Client: The target is a DUF5667 domain-containing protein: MNNQNQQPLTKDELTYALKEERGELVKLIKQEISLPIGEKIDKMAGQIESIQTHQLKQDTRMDKMEERFIKKSTEDKNEILNSNDKLMAELKKKNEEEAAHSLSHIQIKNNLLNHEHRLQALEPQPV

The starting minibinder is: MLEEALRGARRVRAYAEELFKDGRASPEDILEVILMFLQAQDEALELIAETADKEEFAKLMKKLRKEFAKEVIGVLRKGIEKLEEARRRR

Folding the sequences together gives this model.
């Protein structure tokens, strides 16, 4: 039952987890290490938080780029499908015109044969 | 999956142990090791996220936190001990 909800983490969820786990590790380090280096660790925690914020902004930019790419790909797909529909309609129209043209040729032949037969009936016959 | 995710932490530990063994235990060296552990943790979480769903990720994240703490605390205590030794000799 639970195996049917296989949802991977979103980029936002991963970014939050990274930030949370970095904070927890820094807290652990501070608790275990007293300090000449405690002040440097506080400074580094600020730097790490800034890096995490930058990574989140980059991930957001990547997500927006992916959204734009998917939107463009969908629009291009729809344009191709519309162009195909127009081409198929033109082919159908040309096939119908070709069939009508063939029927017209058959009708012209039949009229010519009819006229030939009527002219032959008007020709003087011997006898 | 957890063993593969922990490889980064073990590489950092090995690097730090060689660094401290050679007598390099300045505060800057300890800070470098701390940064390396933080990077290794991010990489481990990213690796787990590539293959795990949300429930599995949460389980592995808890286990990873526990195992990373062991690696970090052990190495950093050695580094501080060497720092204190270096100060007494100067």
């Amino acid at each position: 039952m639970n195996n049917q909800n296989q949802q991977p983490l979103t980029k936002d969820e991963l970014t939050y987890a990274l930030k949370e786990e970095r904070g927890e590790l820094v807290k652990l380090i501070k608790q275990e290490i007293s300090l000449p280096i405690g002040e440097k660790i506080d400074k580094m925690a600020g730097q790490i938080e800034s890096i995490q914020t930058h990574q989140l902004k980059q991930d957001t930019r990547m997500d927006k780029m992916e959204e734009r790419f998917i939107k463009k790909s969908t629009e291009d797909k729809n344009e191709i499908l519309n162009s195909n529909d127009k081409l198929m309609a033109e082919l159908k129209k040309k096939n119908e015109e070709e069939a009508a043209h063939s029927l017209s040729h058959i009708q012209i032949k039949n009229n010519l044969l009819n006229h030939e037969h009527r002219l032959q009936a008007l020709e003087p016959q011997p006898v | 999956m957890l063993e593969e995710a922990l490889r980064g932490a073990r590489r950092v530990r090995a690097y730090a142990e060689e660094l401290f063994k050679d007598g390099r235990a300045s505060p800057e060296d300890i800070l470098e090791v701390i940064l390396m552990f933080l990077q290794a943790q991010d990489e481990a979480l990213e690796l787990i996220a590539e293959t795990a769903d949300k429930e599995e990720f949460a389980k592995l994240m808890k286990k990873l936190r526990k195992e990373f703490a062991k690696e970090v605390i052990g190495v950093l205590r050695k580094g501080i001990e060497k720092l204190e030794e270096a100060r007494r000799r100067r």

Consultant: Every structure and outcome here is a prediction, with no measurement behind it.

Client: What does Ala52→Lys/Val72→Glu/Arg87→Pro do for the binder?

Consultant: Ala52 sits in a loop and the others in helix 3. Their partners are unknown, since the starting design has no reliable placement on the target. By the model, the variant is less likely to bind. It too lacks a clear placement, so contacts cannot explain why.

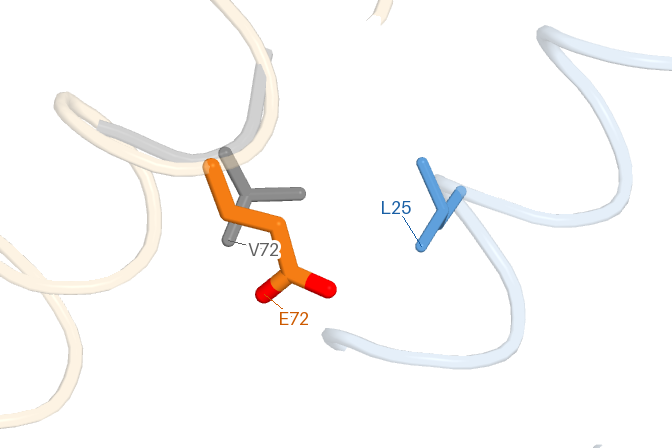
Val72→Glu near target Leu25, with the old binder overlaid on the new pose, the old side chain gray, the new orange and the target blue. The close-ups each come from a single predicted structure, whose polar contacts are dashed; the text goes by what most predictions agree on, which may be fewer bonds.

Client: And Leu35→Val/Asp53→Leu/Ala69→Gly?

Consultant: These lie in helix 2, the loop and helix 3, again without known partners. Predicted binding is less likely than for the start. No dependable pose emerges, though valine and glycine generally suit helices less well than the residues they replace.

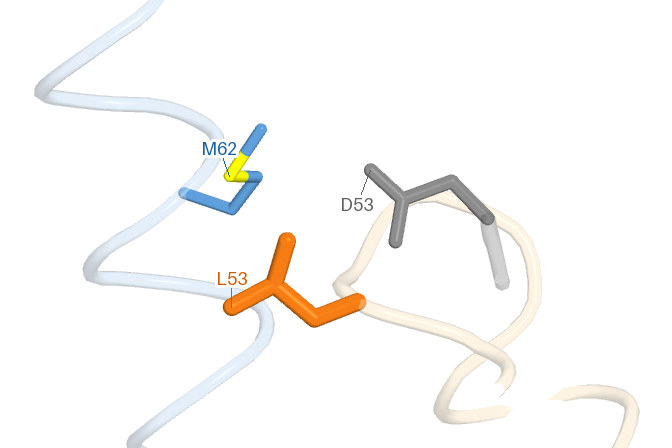
Asp53→Leu near target Met62, with the old binder overlaid on the new pose.

Client: What about Asp42→Ala/Ala69→Ser/Arg77→Lys?

Consultant: Asp42 is in helix 2 and the others in helix 3, with no assignable contacts. The model finds this variant more likely to bind, making it the incumbent, the design that mutations now build on. A defined pose appears: Lys77 forms a salt bridge with target Glu32, Ser69 grazes target Leu28, and Ala42 brushes target Leu18 and Gln52. Removing a charge beside a leucine may help, but no mutation is isolated.

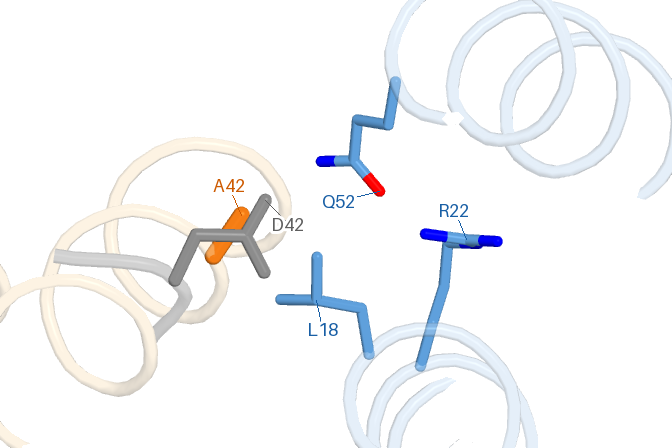
Asp42→Ala with target Leu18, Arg22 and Gln52.

Client: How does Glu28→His/Leu38→Ser fare?

Consultant: In helix 2, Glu28 has no consistent partner, while Leu38 rests against target Leu25 and Ile48. The variant is far less likely to bind, by the model. Its pose becomes uncertain, plausibly because small, polar serine cannot fill that hydrophobic space.

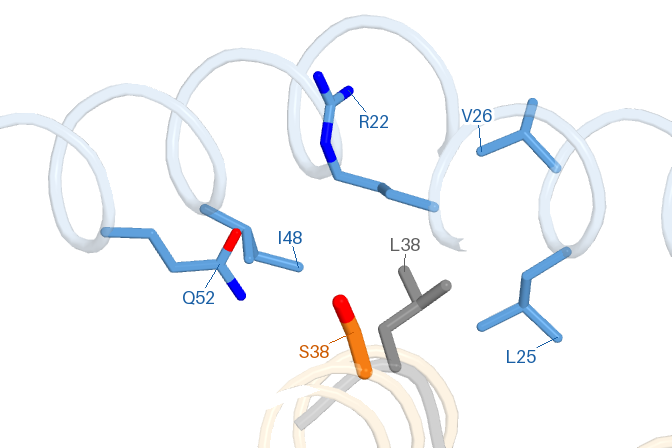
Leu38→Ser with target Leu25, Val26 and Ile48.

Client: And Leu31→Asn/Phe57→Lys?

Consultant: Leu31 in helix 2 meets target Ile37 and Lys40; Phe57 in helix 3 covers target Leu9 and Ala17. The predicted chance of binding falls sharply. No reliable placement remains, probably because two largely nonpolar patches are offered polar partners.

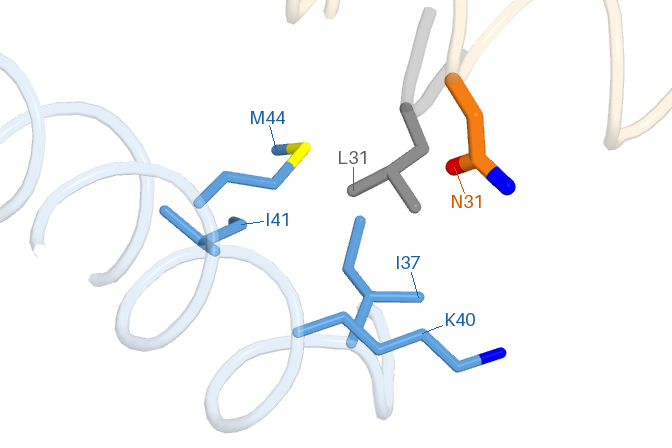
Leu31→Asn overlaid on the earlier pose, with target Ile37, Lys40, Ile41 and Met44.

Client: What happens with Leu35→Asn/Ile73→Leu/Leu76→Val?

Consultant: Leu35 touches target Met44 and Ile48. Along helix 3, Ile73 meets target Leu28 and Glu32, and Leu76 meets target Ile29 and Ile33. Binding becomes less likely in the model, and the pose is unresolved. Asparagine's polarity or the reshaped helix 3 side chains could spoil the fit.

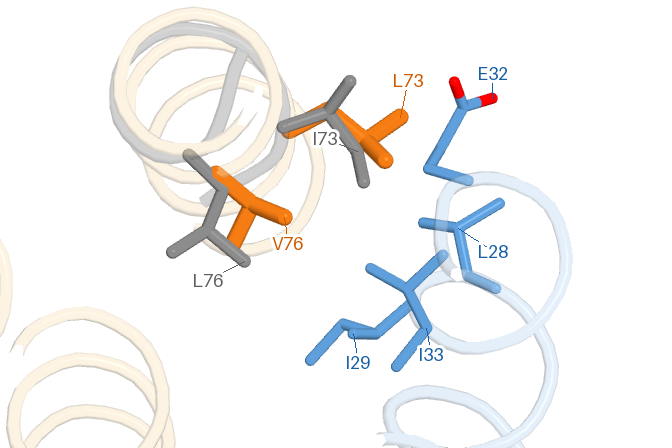
Ile73→Leu/Leu76→Val with target Leu28, Ile29, Glu32 and Ile33.

Client: And Leu45→Tyr/Ile73→Val?

Consultant: Leu45 in helix 2 lies against target Leu18 and Glu21, and Ile73 against target Leu28 and Glu32. This pair is predicted to be much less likely to bind, with no settled pose. Tyrosine may crowd one site while valine underfills the other.

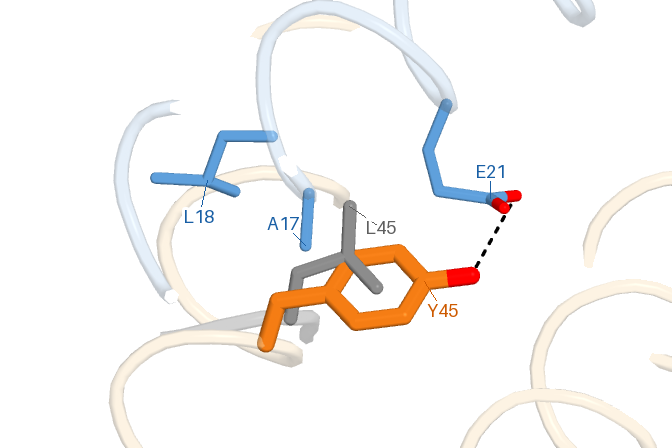
Leu45→Tyr with target Ala17, Leu18 and Glu21.

Client: What of Gln41→Ala/Ala52→Leu/Val72→Ala?

Consultant: Gln41 in helix 2 hydrogen-bonds to the target backbone at Glu21 and Arg22 and touches target Leu25. Ala52 skims target Pro8, and Val72 contacts target Leu25 and Ile29. The model makes binding far less likely and cannot place the variant reliably. The alanines presumably give up both hydrogen bonding and hydrophobic packing.

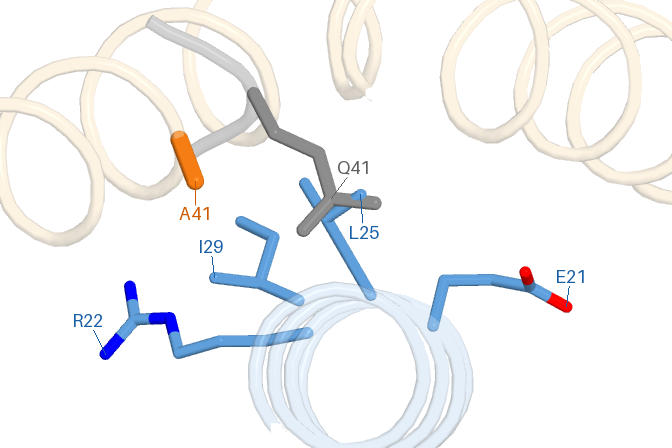
Gln41→Ala with target Glu21, Arg22, Leu25 and Ile29.

Client: And Gln41→Asn/Leu45→Ile/Leu76→Ser?

Consultant: Gln41 reaches that same backbone, Leu45 target Leu18 and Glu21, and Leu76 target Ile29 and Ile33. This variant is computed as less likely to bind, so the incumbent stays. Its contacts are uncertain, but asparagine may fall short of the backbone, and serine is a poor match for isoleucines.

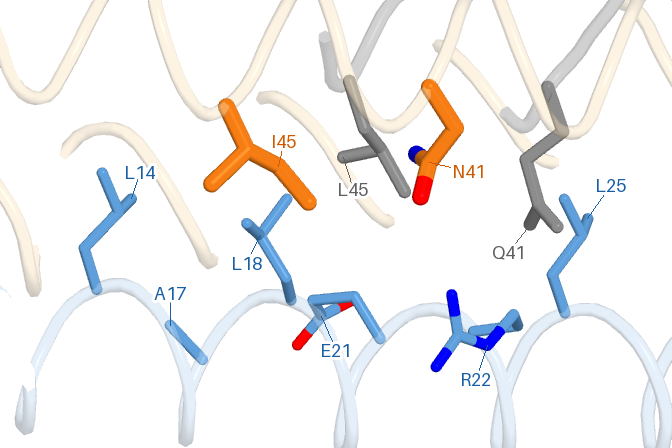
Gln41→Asn/Leu45→Ile with target Leu18, Glu21, Arg22 and Leu25.

Client: How about Pro27→Asp/Leu35→Ala/Met61→Arg?

Consultant: Pro27 in helix 2 has no lasting contact, Leu35 meets target Met44 and Ile48, and Met61 in helix 3 touches target Glu21. Binding is more likely by the model, and all three mutations carry forward. Arg61 lies along target Ala17 and forms salt bridges with target Glu20 and Glu21. Asp27 touches target Ile37, and Ala35 keeps target Met44. Binder Leu38 also gains target Val26 and Ala45, and binder Ile73 gains target Ile29. Matching the acidic patch is a plausible reason, though the credit cannot be divided.

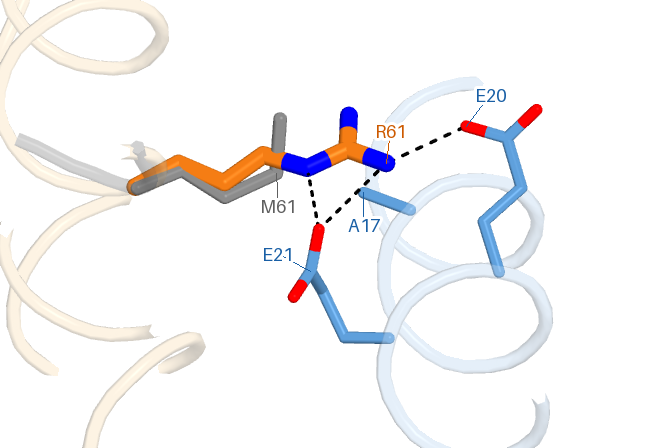
Met61→Arg with target Ala17, Glu20 and Glu21.

Client: And Asp27→Trp/Ile30→Trp/Ala49→Trp?

Consultant: These helix 2 residues touch target Ile37, Leu35 and Leu14, respectively. The result is far less likely to bind than the incumbent, the model says. Trp27 spreads over target Leu35, Pro36 and Ile37, Trp30 keeps target Leu35, and Trp49 adds packing and a hydrogen bond to target Leu9's backbone. Yet binder Lys77 and Ile80 lose packing against target Glu32 and Leu35, suggesting that the added bulk disturbs the fit elsewhere.

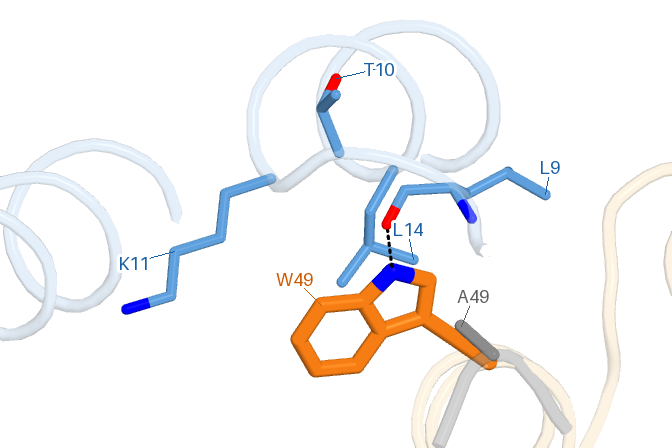
Ala49→Trp with target Leu9, Thr10, Lys11 and Leu14.

Client: What does Leu47→Phe/Arg61→Lys do?

Consultant: Leu47 in helix 2 has no regular target partner, while Arg61 pairs with target Glu20 and Glu21. The predicted likelihood of binding is about unchanged, and the incumbent stays. Phe47 finds no partner either. Lys61 bridges only to Glu20 but still touches Glu21, so either positive residue may serve.

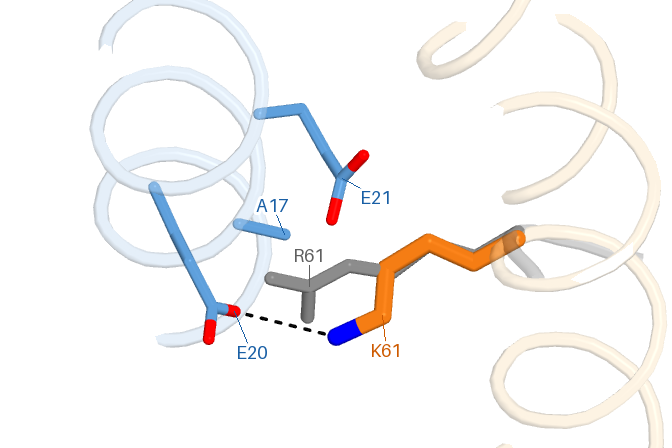
Arg61→Lys with target Ala17, Glu20 and Glu21.

Client: And Ala35→Gly/Ala52→Leu?

Consultant: Ala35 rests on target Met44, and Ala52 grazes target Pro8. The model finds binding about equally likely, and neither mutation is kept. Gly35 just brushes target Met44 and Ile48, and Leu52 still only grazes Pro8, so neither side chain seems to carry much of the interface.

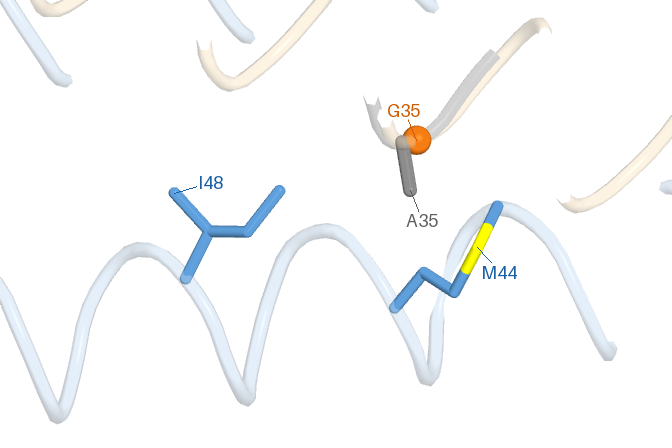
Ala35→Gly with target Met44 and Ile48.

Client: What about Asp27→Asn/Leu31→Phe/Asp53→Asn?

Consultant: Asp27 touches target Ile37, Leu31 target Ile37, Lys40 and Ile41, and Asp53 target Gln6. Predicted chances of binding hold roughly level, leaving the incumbent in place. Asn27 loses its contact, Phe31 trades target Ile41 for Met44, and Asn53 hydrogen-bonds to Gln6. Binder Lys54 and Glu55 gain backbone hydrogen bonds with target Asn5, while binder Ala35 and Lys54 lose packing on target Met44 and Gln7. Gains and losses may cancel.

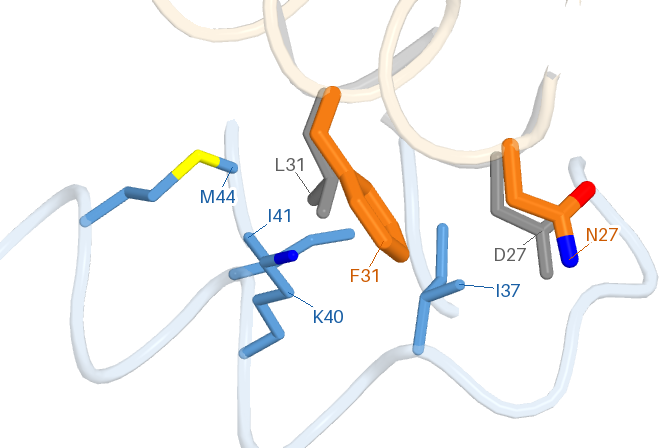
Asp27→Asn/Leu31→Phe with target Ile37, Lys40, Ile41 and Met44.

Client: And Ala49→Leu/Phe57→Met/Arg61→Tyr?

Consultant: Ala49 meets target Leu14, Phe57 target Leu9 and Ala17, and Arg61 the two target glutamates. Binding is much less likely in this prediction, with no trustworthy pose. Tyrosine cannot form the salt bridges, and the other mutations may upset nearby packing.

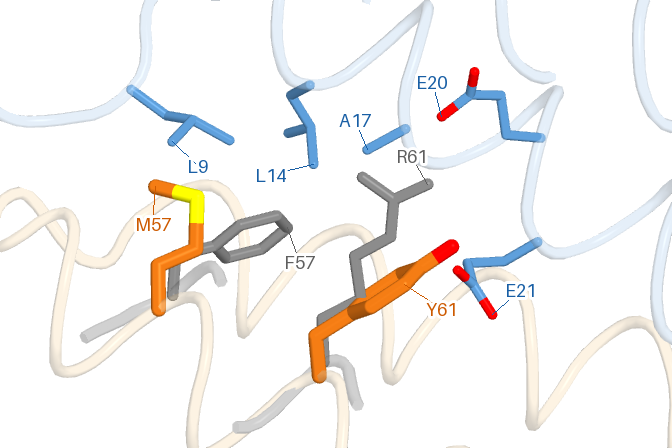
Phe57→Met/Arg61→Tyr overlaid on the earlier pose, with target Leu9, Ala17, Glu20 and Glu21.

Client: How does Ile30→Phe/Glu46→Ile fare?

Consultant: Ile30 contacts target Leu35, while Glu46, also in helix 2, scarcely reaches target Leu14 and Leu18. This variant is more likely to bind, by the model, and becomes the incumbent. Phe30 keeps Leu35, and Ile46 settles against Leu14. A nonpolar side chain probably suits those leucines better than glutamate, though Phe30 may contribute too.

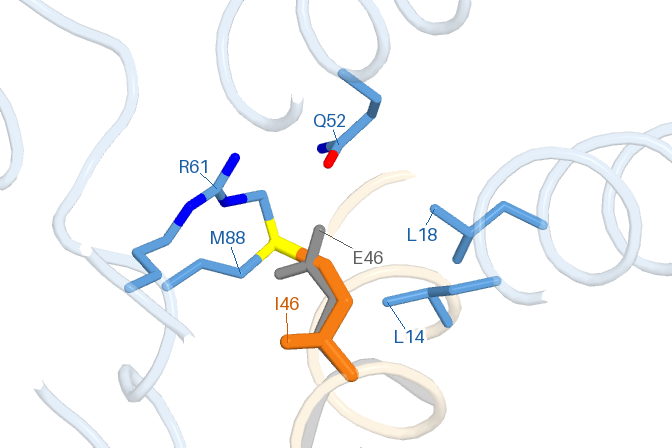
Glu46→Ile near target Leu14 and Leu18, with the old binder overlaid on the new pose.

Client: And Glu28→Arg/Gln41→Lys?

Consultant: Glu28 now forms a salt bridge with target Lys40, and Gln41 hydrogen-bonds to target Glu21's backbone. Modelled binding is about as likely as before, so the incumbent stands. Arg28 loses its bridge while Lys41 makes one with Glu21, perhaps an even trade. Binder Glu50 also pairs with the target's Arg61 but approaches the target's like-charged Asp59.

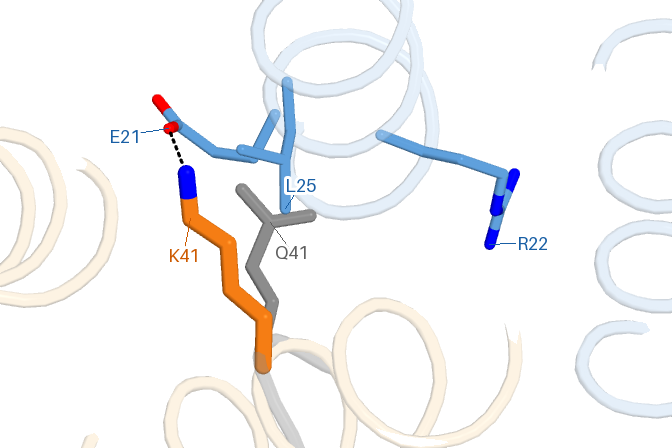
Gln41→Lys with target Glu21, Arg22 and Leu25.

Client: What of Gln39→Leu/Glu50→Lys?

Consultant: In helix 2, Gln39 skims target Ile48 and Gln52, and Glu50 touches target Met65. The model judges binding more likely, and both mutations are kept. The pose shifts, with Leu39 against Ile48 and Lys50 in a salt bridge with target Asp59. Binder Lys54 gains packing on target Glu13, while binder Gln41 leaves target Leu25. Hydrophobic packing and charge matching could both help.

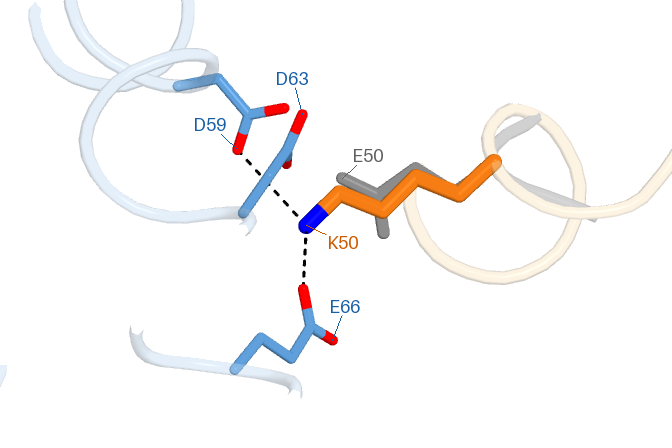
Glu50→Lys near target Asp59, Asp63 and Glu66, with the old binder overlaid on the new pose.

Client: And Phe30→Gly/Ala42→Arg?

Consultant: Phe30 covers target Leu35, and Ala42 lightly touches target Leu18 and Gln52. The predicted likelihood of binding drops steeply. Gly30 loses its contact, while Arg42 lies against Leu18 and hydrogen-bonds to target Gln55. Packing rearranges elsewhere, with binder Leu31 losing target Ile41. The missing ring, glycine's flexibility or arginine's bulk could be responsible.

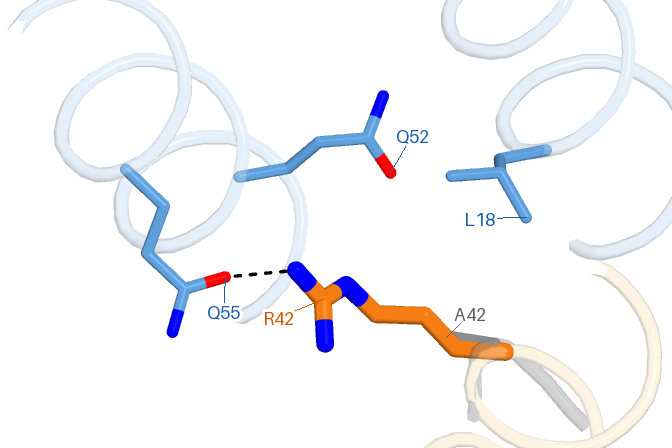
Ala42→Arg with target Leu18, Gln52 and Gln55.

Client: Which design is best overall?

Consultant: The incumbent after Gln39→Leu/Glu50→Lys, which the model finds far more likely to bind than the start: MLEEALRGARRVRAYAEELFKDGRASDEDFLEVIAMFLLAQAEALILIAKTADKEEFAKLRKKLRKEFSKEVIGVLKKGIEKLEEARRRR

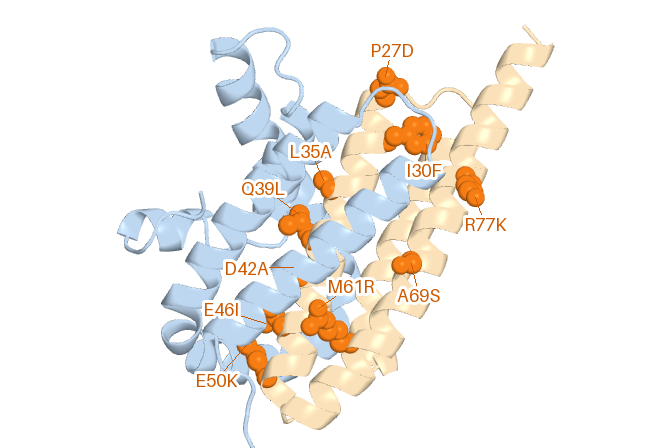
The final complex, with the target pale blue, the binder pale orange and side chains that differ from the start as orange spheres.

Client: What does this target want from a binder?

Consultant: The predictions favor a long hydrophobic face across helices 2 and 3. Binder Ile34, Leu38, Leu39, Phe68, Val72, Ile73 and Leu76 cover the area around target Leu25, Ile29 and Ile48. At one end, binder Phe30 and Leu31 meet target Leu35 and Ile37. At the other, binder Leu45, Ile46, Ala49 and Phe57 meet target Leu9, Leu14 and Leu18.

Around that face they favor complementary charges, mostly positive: binder Lys50 for target Asp59, Lys54 for target Glu13, Arg61 and Arg65 for the target's Glu20 and Glu21 patch, and Lys77 for target Glu32. Binder position 41 appears to suit a long polar side chain, glutamine or lysine, that reaches target Glu21.

They disfavor polar or much smaller replacements at binder positions 30, 31, 38, 57, 72 and 76, and bulk at 42 and 49, even when it adds contacts. Since every variant combines mutations, each of these preferences remains an inference.